The target is a PTS EIIA type-1 domain-containing protein: MMLGLFKKAIKIYSPMNGNVVDITEIDDPVFSQKMVGDGVAIIPESMDVLAPMDGEITQFFETGHAFSIKNSDIEILVHVGMDTVELKGEGFTKIKKVGDTVKHGDVILKVDLRKIEELGKKIDTPIVVMDAEDKEIKKITGAATAGETVIMEVK

The starting design is a 69-residue minibinder: EEVLEFRLRKVVITVRFDPDGEPVVDVRLEGDPSEEDRELAERQRRLFAEDVMQMYHNFLQRKRRERRQ

Predicted structure:
Amino acid sequence: MMLGLFKKAIKIYSPMNGNVVDITEIDDPVFSQKMVGDGVAIIPESMDVLAPMDGEITQFFETGHAFSIKNSDIEILVHVGMDTVELKGEGFTKIKKVGDTVKHGDVILKVDLRKIEELGKKIDTPIVVMDAEDKEIKKITGAATAGETVIMEVK
Amino acid sequence: EEVLEFRLRKVVITVRFDPDGEPVVDVRLEGDPSEEDRELAERQRRLFAEDVMQMYHNFLQRKRRERRQ
Repeated sequence: MMLGLFKKAIKIYSPMNGNVVDITEIDDPVFSQKMVGDGVAIIPESMDVLAPMDGEITQFFETGHAFSIKNSDIEILVHVGMDTVELKGEGFTKIKKVGDTVKHGDVILKVDLRKIEELGKKIDTPIVVMDAEDKEIKKITGAATAGETVIMEVK
Repeated sequence: EEVLEFRLRKVVITVRFDPDGEPVVDVRLEGDPSEEDRELAERQRRLFAEDVMQMYHNFLQRKRRERRQ
């Protein structure tokens, strides 16, 4: 067994049901040009937004549309929808708060996707490893089930 | 005081954070920009995810504090 030679990968689970694409496919350059990090996005079809890994919530907007979660190695930003800060909390319900320790699959927030779209916003949801330039990220795209499907492995 | 700089072809995007932590975004063209470069710059002036830049800035500041400890 060569355990001492393996770099252990961190598994990142889908926070929602939907279709996962590379972050470069999102039509917002802050995300698609990797200005804040590298990752994927989900085109969601479920309304519970689950923790994508075990960790501690480090940021969570009052409006409820975006949060970050850290473990000992990485920190992940999840941003539900595009330009959704402009909705001032409409369509979002916060379940957790900054400082909470969570396990992957715990419900962090709920989003009314129909309401978001009625208010004129895209629902594409970035899931980004911040400061990822020294990390190796394996991206697993396609259909995903919330809390079950691994969408990224980070080393 | 912190300044972040991003380059997209001939477009240079500078983000600074004022004393209240709010991002201030400047978009300029450098060199001999094409029409595509000018269109990219205009798009960046209209559509830039400032809330995401705030989250990123907060992350960077926390990482710096942790290193000093």

Every verdict on binding here is computed from a predicted structure, and nothing is measured.

With R43F and V52A, the binder's predicted hold on the target loosens sharply. In the starting design, binder Arg43 forms a salt bridge with target Asp27 and hydrogen-bonds to its backbone, while Val52, in the binder's second helix, nestles among target Val30, Phe31, Val36 and His79. Phenylalanine cannot make those polar bonds and alanine fills less space, but the mutant cannot be placed reliably, so either could be responsible. The starting design remains the current lead.

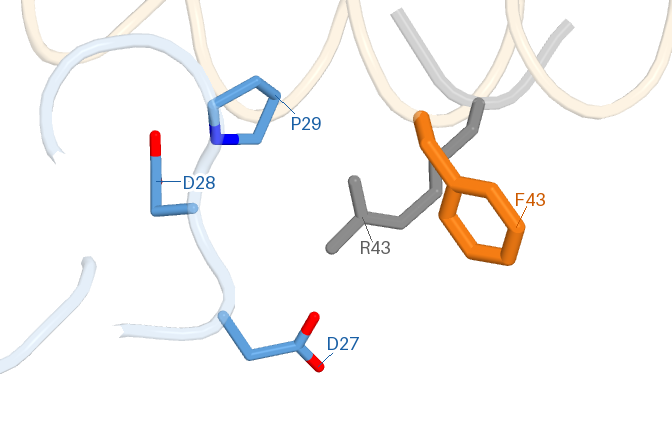
R43F, laid onto the earlier design's pose, with the old side chain gray, the new one orange and target Asp27, Asp28 and Pro29 blue. These views use one predicted model apiece and draw its polar contacts as dashes; a bond that most other predictions lack is treated as absent in the text.

With A49S, the binder is expected to bind more tightly. Ala49, in the loop between the binder's helices, rests against target Val30. Serine keeps that contact and adds a hydrogen bond to target Asp28, while binder Leu47 now reaches target Pro29. The hydroxyl probably helps by offering the carboxylate a partner at little cost in space. This mutant becomes the current lead.

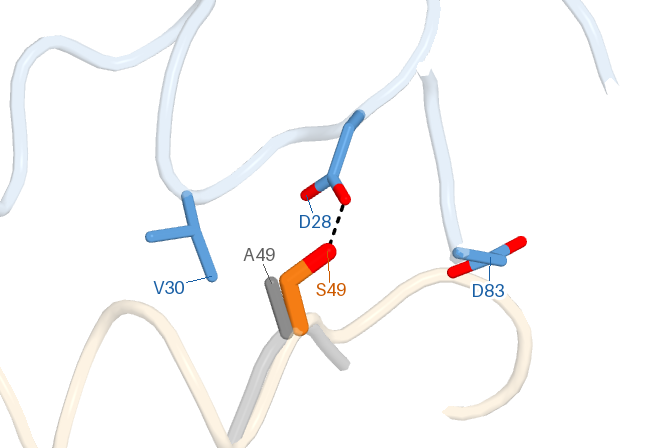
A49S, with target Asp28, Val30 and Asp83.

Introducing F48M and R62L into the binding region is predicted to disfavor binding strongly. Binder Phe48 lies across target Val30 and Met35, and binder Arg62 pairs with target Glu75, close to the like charge of Lys70. Leucine would relieve that repulsion but forfeit the salt bridge, and methionine replaces a rigid ring with a flexible chain. No dependable complex emerges to show which matters, and neither is kept.

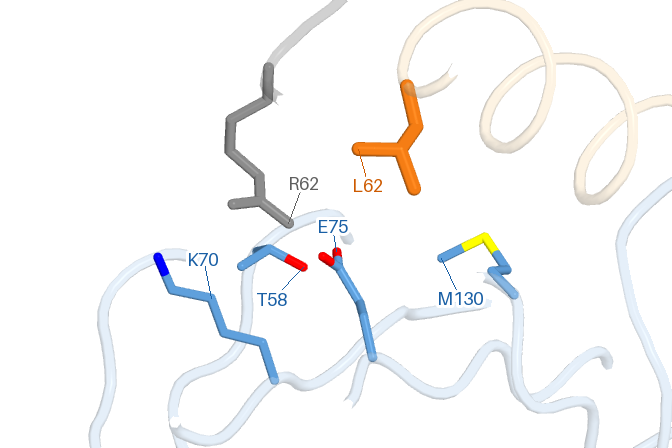
R62L, laid onto the earlier design's pose, with target Thr58, Lys70, Glu75 and Met130.

Compared with the current lead, the binder carrying L40E, R46A and L47Y shows a large gain in predicted affinity. In the binder's loop, Leu47 touches only target Pro29, whereas Tyr47 spreads over Asp28, Pro29 and Asp83 and hydrogen-bonds to Asp83. A ring tipped with a hydroxyl seems well suited to a proline with acids nearby. In the binder's first helix, Glu40 hydrogen-bonds to target Gln33, where leucine has no lasting contact, and position 46 stays off the target either way. The credit cannot be divided, and all three mutations go forward.

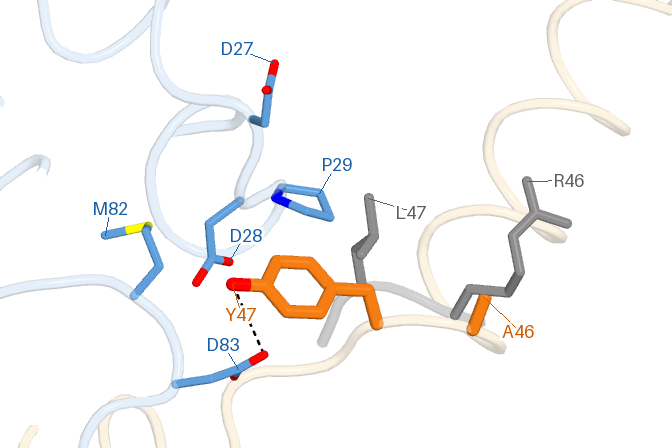
L47Y and R46A, with target Asp27, Asp28, Pro29, Met82 and Asp83.

The mutant with Y47H and V52I is probably a looser binder than the current lead, as modelled. Binder His47 retains the hydrogen bond to target Asp83 but gives up tyrosine's packing against Asp28, Pro29 and Asp83. Binder Ile52 meets the same target residues as valine, though its extra carbon may crowd them. Binder Ile13 and Gln44 also part from target Met35 and Pro29, respectively. Both mutations are dropped.

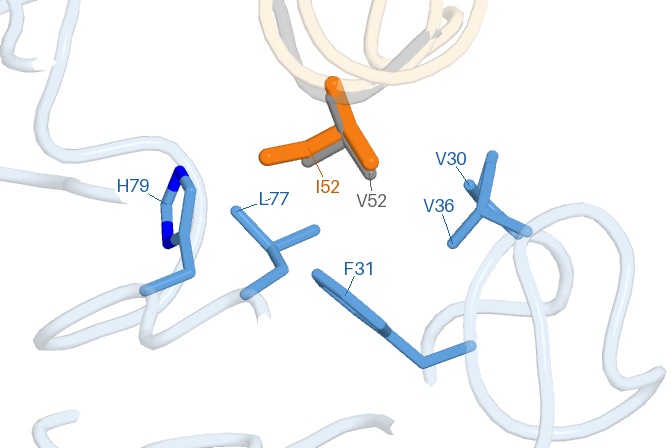
V52I, with target Val30, Phe31, Val36, Leu77 and His79.

Given F6L and S49H, the mutant is expected to fall far short of the current lead. On the binder's first strand, Leu6 keeps phenylalanine's contact with target Met35 and adds Pro29, Val30 and Gln33. Binder His49, like serine, hydrogen-bonds to target Asp28 and touches Val30. Neighboring contacts are reshuffled, with gains as well as losses, and do not readily explain the result. Histidine may simply be too bulky here. The current lead stands.

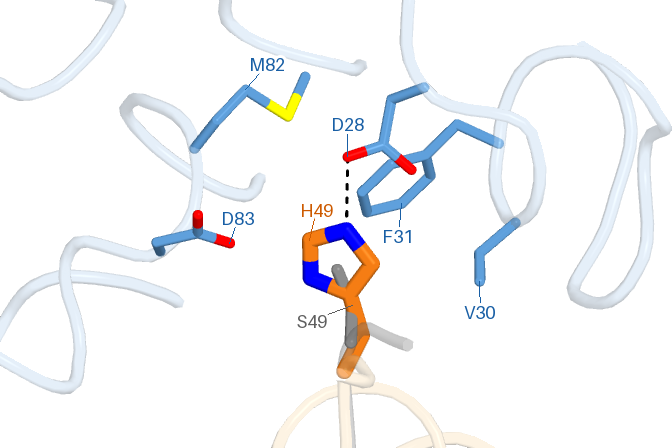
S49H, with target Asp28, Val30, Phe31, Met82 and Asp83.

With Y47K, M55L and R62D, the computed grip on the target slackens greatly, and the binder's placement becomes uncertain. Met55, in the binder's second helix, ordinarily reaches among target Gln59, Phe61, Ala66, Phe67, Ser68 and Leu77, a site that shorter, branched leucine may fit poorly. The binder also loses its Tyr47 ring, and its Asp62 would present a like charge to target Glu75. Any of these could contribute, and none is retained.

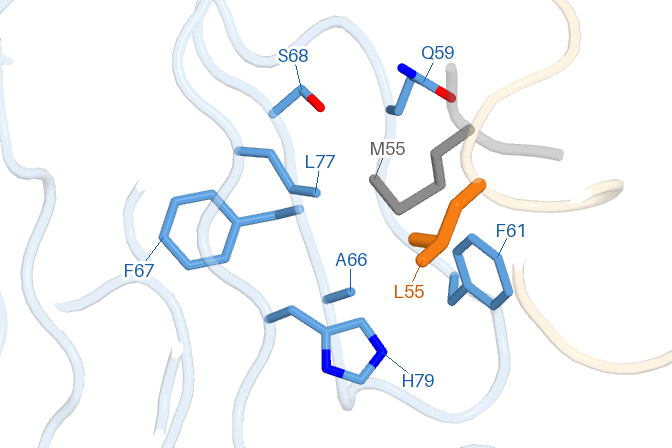
M55L, with target Gln59, Phe61, Ala66, Phe67, Ser68, Leu77 and His79.

With V52A alone, the binder is expected to bind less tightly. Binder Val52 spans target Val30, Phe31, Val36 and His79, but alanine reaches only Phe31. There are adjustments nearby, including a backbone hydrogen bond between binder Ser49 and target Asp28, but they apparently cannot make up for an underfilled hydrophobic site. Valine stays.

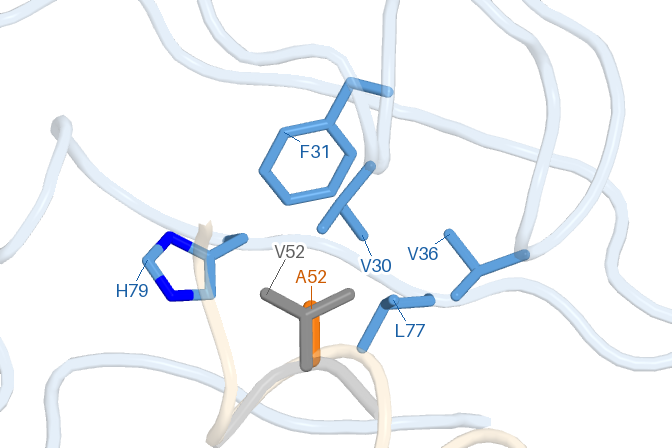
V52A, with target Val30, Phe31, Val36, Leu77 and His79.

Together, R43S and M55W weigh heavily against binding in the prediction. In the current lead, binder Arg43 leans on target Pro29, and serine loses that contact. Binder Trp55 keeps methionine's partners, including the backbone hydrogen bond with target Gln59, and adds Phe60 and Met130. Yet binder Tyr47 no longer lies against target Asp28 and Asp83, and binder Val52 leaves target His79. The large indole may be propping the interface open, gaining contacts at its neighbors' expense. The mutant is set aside.

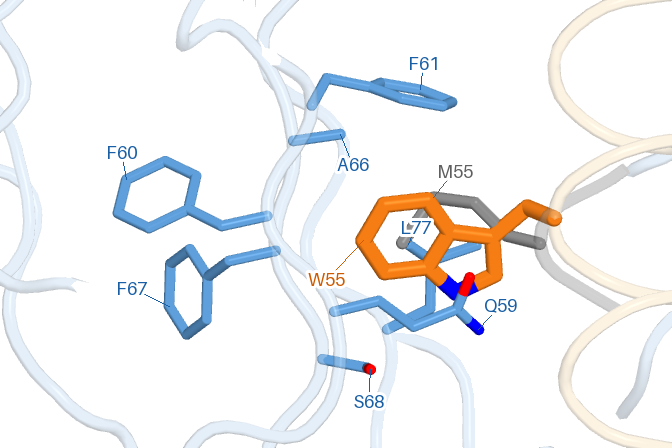
M55W, with target Gln59, Phe60, Phe61, Ala66, Phe67, Ser68 and Leu77.

Relative to the current lead, the binder carrying F48L, D51W and M55Y shows a large loss of predicted affinity. Binder Asp51 normally sits against target Phe61 and Val85 and hydrogen-bonds to His65 and His79, an arrangement tryptophan is unlikely to reproduce. Tyrosine puts another rigid ring in place of binder Met55, and Leu48 offers less surface to target Val30 and Met35. Without a trustworthy complex, these remain inferences from the old contacts. None goes forward.

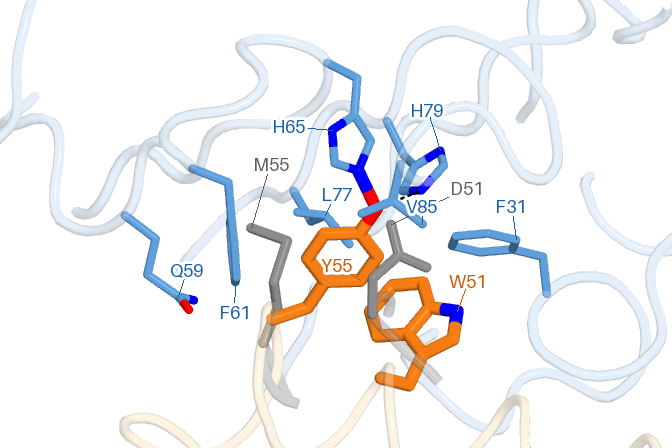
M55Y and D51W, with target Phe31, Gln59, Phe61, His65, Leu77, His79 and Val85.

For E40L with Q44F, the prediction points to tighter binding than the current lead. In the binder's first helix, Gln44 touches only target Pro29, whereas Phe44 covers Pro29, Val30 and Met35. Binder position 40 returns to leucine, exchanging its hydrogen bond to target Gln33 for simple packing, and binder Leu8 and Met53 close in on target Met35. Fuller burial of this greasy patch is the likely reason, though neither mutation is tested alone. This mutant becomes the current lead.

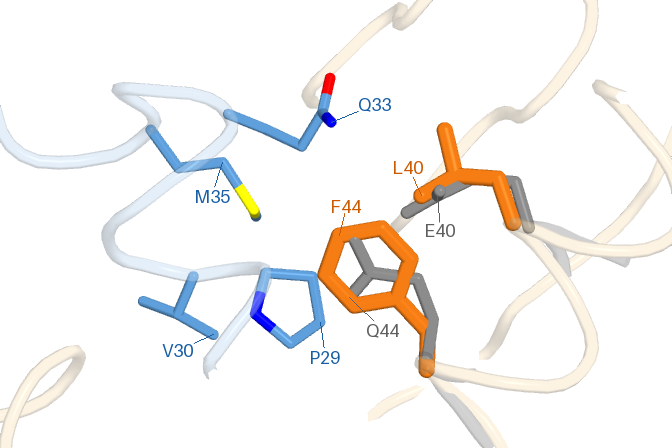
Q44F and E40L, with target Pro29, Val30, Gln33 and Met35.

With F6N, the binder's modelled hold weakens drastically. Binder Phe6 touches only target Met35, yet with asparagine there the binder has no convincing position on the target. A small polar amide is a poor partner for methionine, and the ring may also brace the binder's strands against its helices. Phenylalanine stays.

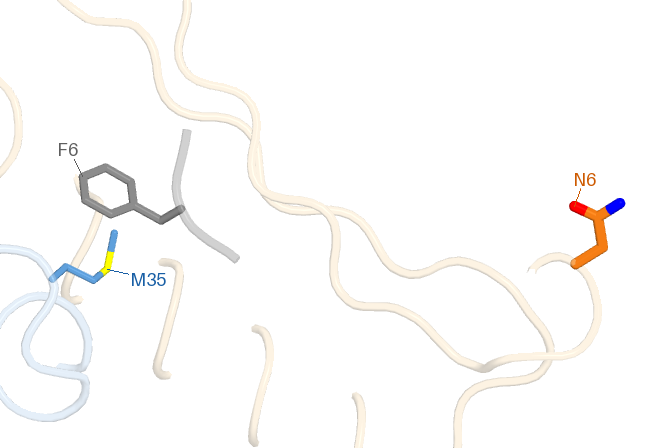
F6N, laid onto the earlier design's pose, with target Met35.

With R43Q, the binder is expected to bind about as tightly as before. In the current lead, binder Arg43 bridges to target Asp27 and rests on Pro29, and glutamine keeps only the Pro29 contact. The salt bridge therefore seems to add little here, perhaps because water competes for both charges. The current lead keeps its arginine.

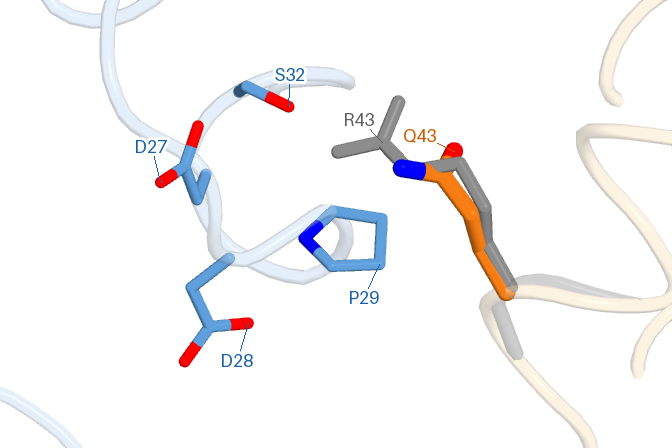
R43Q, with target Asp27, Asp28, Pro29 and Ser32.

Combining F44Q, Y47L and V52A strongly disfavors predicted binding. Binder Gln44 retains target Pro29 but releases Val30 and Met35, binder Leu47 touches target Asp28 instead of Asp83, and binder Ala52 again reaches only target Phe31. Packing thins in several neighboring places at once, which probably explains why the cost exceeds that of V52A alone in the earlier lead. All three are dropped.

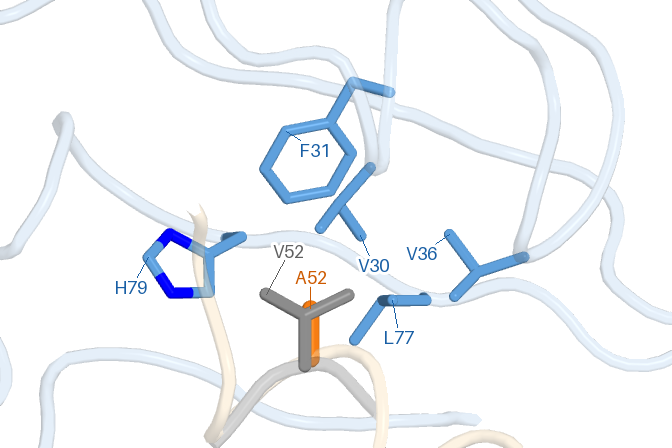
V52A in the triple mutant, with target Val30, Phe31, Val36, Leu77 and His79.

Against the current lead, the binder carrying Y47R and D51L shows a steep fall in computed affinity. Where binder Tyr47 rests on target Asp83, arginine forms salt bridges with Asp28 and Asp83. Binder Leu51, however, loses aspartate's hydrogen bonds to target His65 and His79 and lies against Phe31, Val36 and Phe61, and the whole binder docks differently. The histidine bonds may be what sets its orientation. Neither mutation is kept.

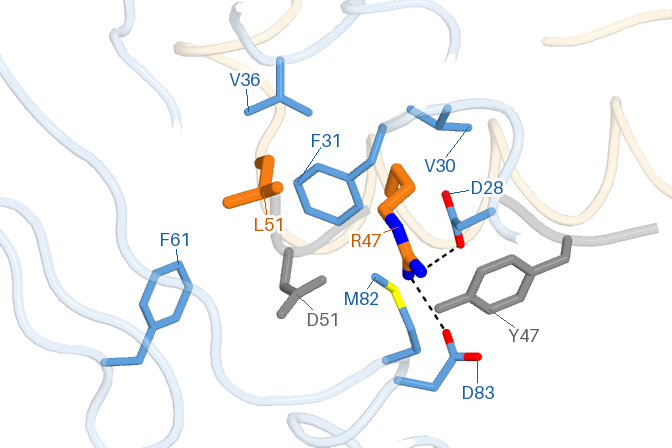
D51L and Y47R, with target Asp28, Val30, Phe31, Val36, Phe61, Met82 and Asp83.

Given F6I, F44V and Y56A, the mutant is expected to trail the current lead by a wide margin. Binder Phe6 and Phe44 both help cover target Met35, while binder Tyr56 lies over target Val36 and Met130. Shrinking all three rings presumably leaves gaps, although the complex is too uncertain to show where. The current lead is unchanged.

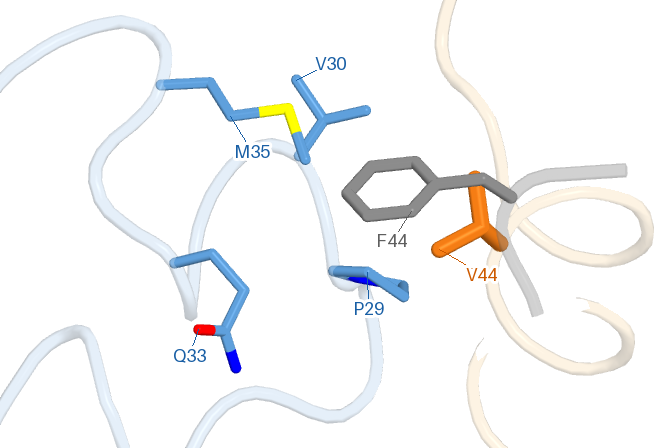
F44V, with target Pro29, Val30, Gln33 and Met35.

With Y56M and R62K, the predicted hold on the target loosens greatly. Binder Met56 still meets target Val36 and Met130, but binder Lys62 loses the salt bridge to target Glu75 while staying near the positive Lys70. Binder Val52 and Met55 also slip from target Val30 and Ser68, respectively. Uncompensated repulsion, the missing ring or both may unseat the second helix, and neither mutation is retained.

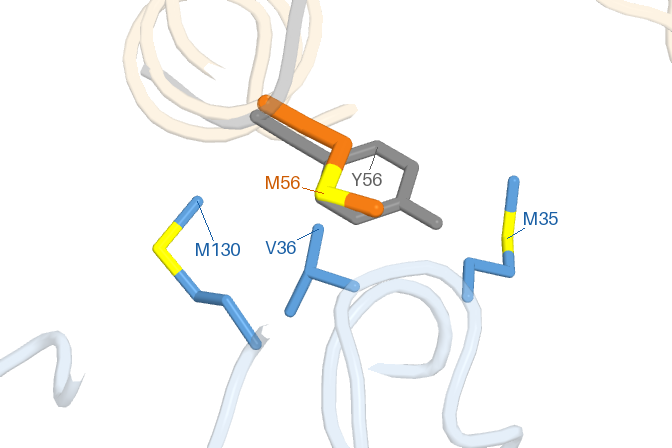
Y56M, with target Met35, Val36 and Met130.

With I13E, F44V and F59V, the binder is expected to bind far less tightly. Ile13, on the binder's second strand, touches target Met35, so glutamate would bring a charge to a nonpolar patch just as Val44 offers it less cover. Binder Phe59 lies along target Glu75, Met130 and Asp131, a span probably beyond valine. No reliable arrangement is available to separate these effects, and the mutant is set aside.

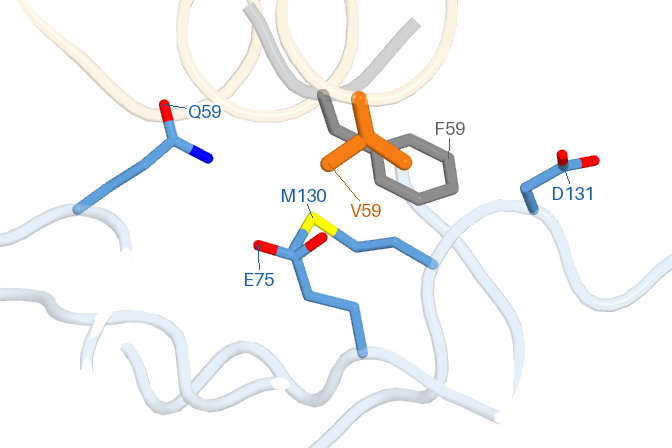
F59V, with target Gln59, Glu75, Met130 and Asp131.

The best design overall differs from the start by Q44F, R46A, L47Y and A49S. Its interface is confidently modelled, and it is predicted to bind far more tightly than the starting design.

Its sequence is: EEVLEFRLRKVVITVRFDPDGEPVVDVRLEGDPSEEDRELAERFRAYFSEDVMQMYHNFLQRKRRERRQ

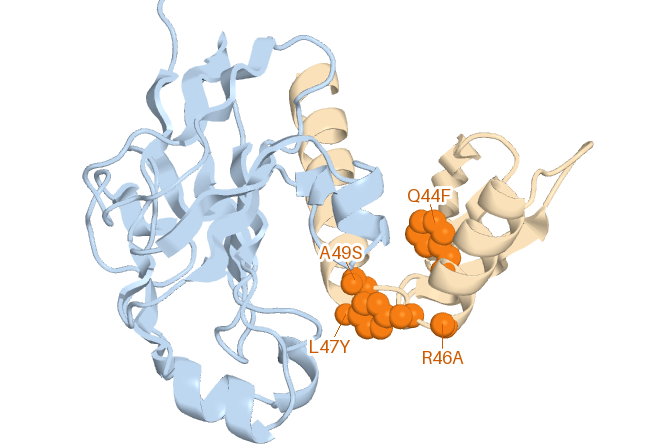
The whole final complex, with the target pale blue, the binder pale orange and the side chains that differ from the start as orange spheres.

The predictions favor generous hydrophobic cover for target Pro29, Val30 and Met35, supplied by binder Phe6, Phe44 and Phe48 with help from Leu8, Ile13 and Met53. Beside target Asp28 and Asp83, they favor a small hydrogen-bond donor at binder position 49 and, on evidence from combined mutations, tyrosine at 47. Binder position 43 can trade arginine for glutamine at no evident cost.

Along the binder's second helix, the preferred set is Asp51 for target His65 and His79, Val52 for the site around target Phe31, flexible Met55 against the target's strands, rings at 56 and 59 over target Met130, and Arg62 to reach target Glu75. The clearest things to avoid in the binder are a small polar residue at 6 and a smaller side chain at 52. Mutants with several changes also argue, less directly, against bulk at 49, nonpolar residues at 51, rings at 55 and replacing Arg62, even when the new side chains make more contacts.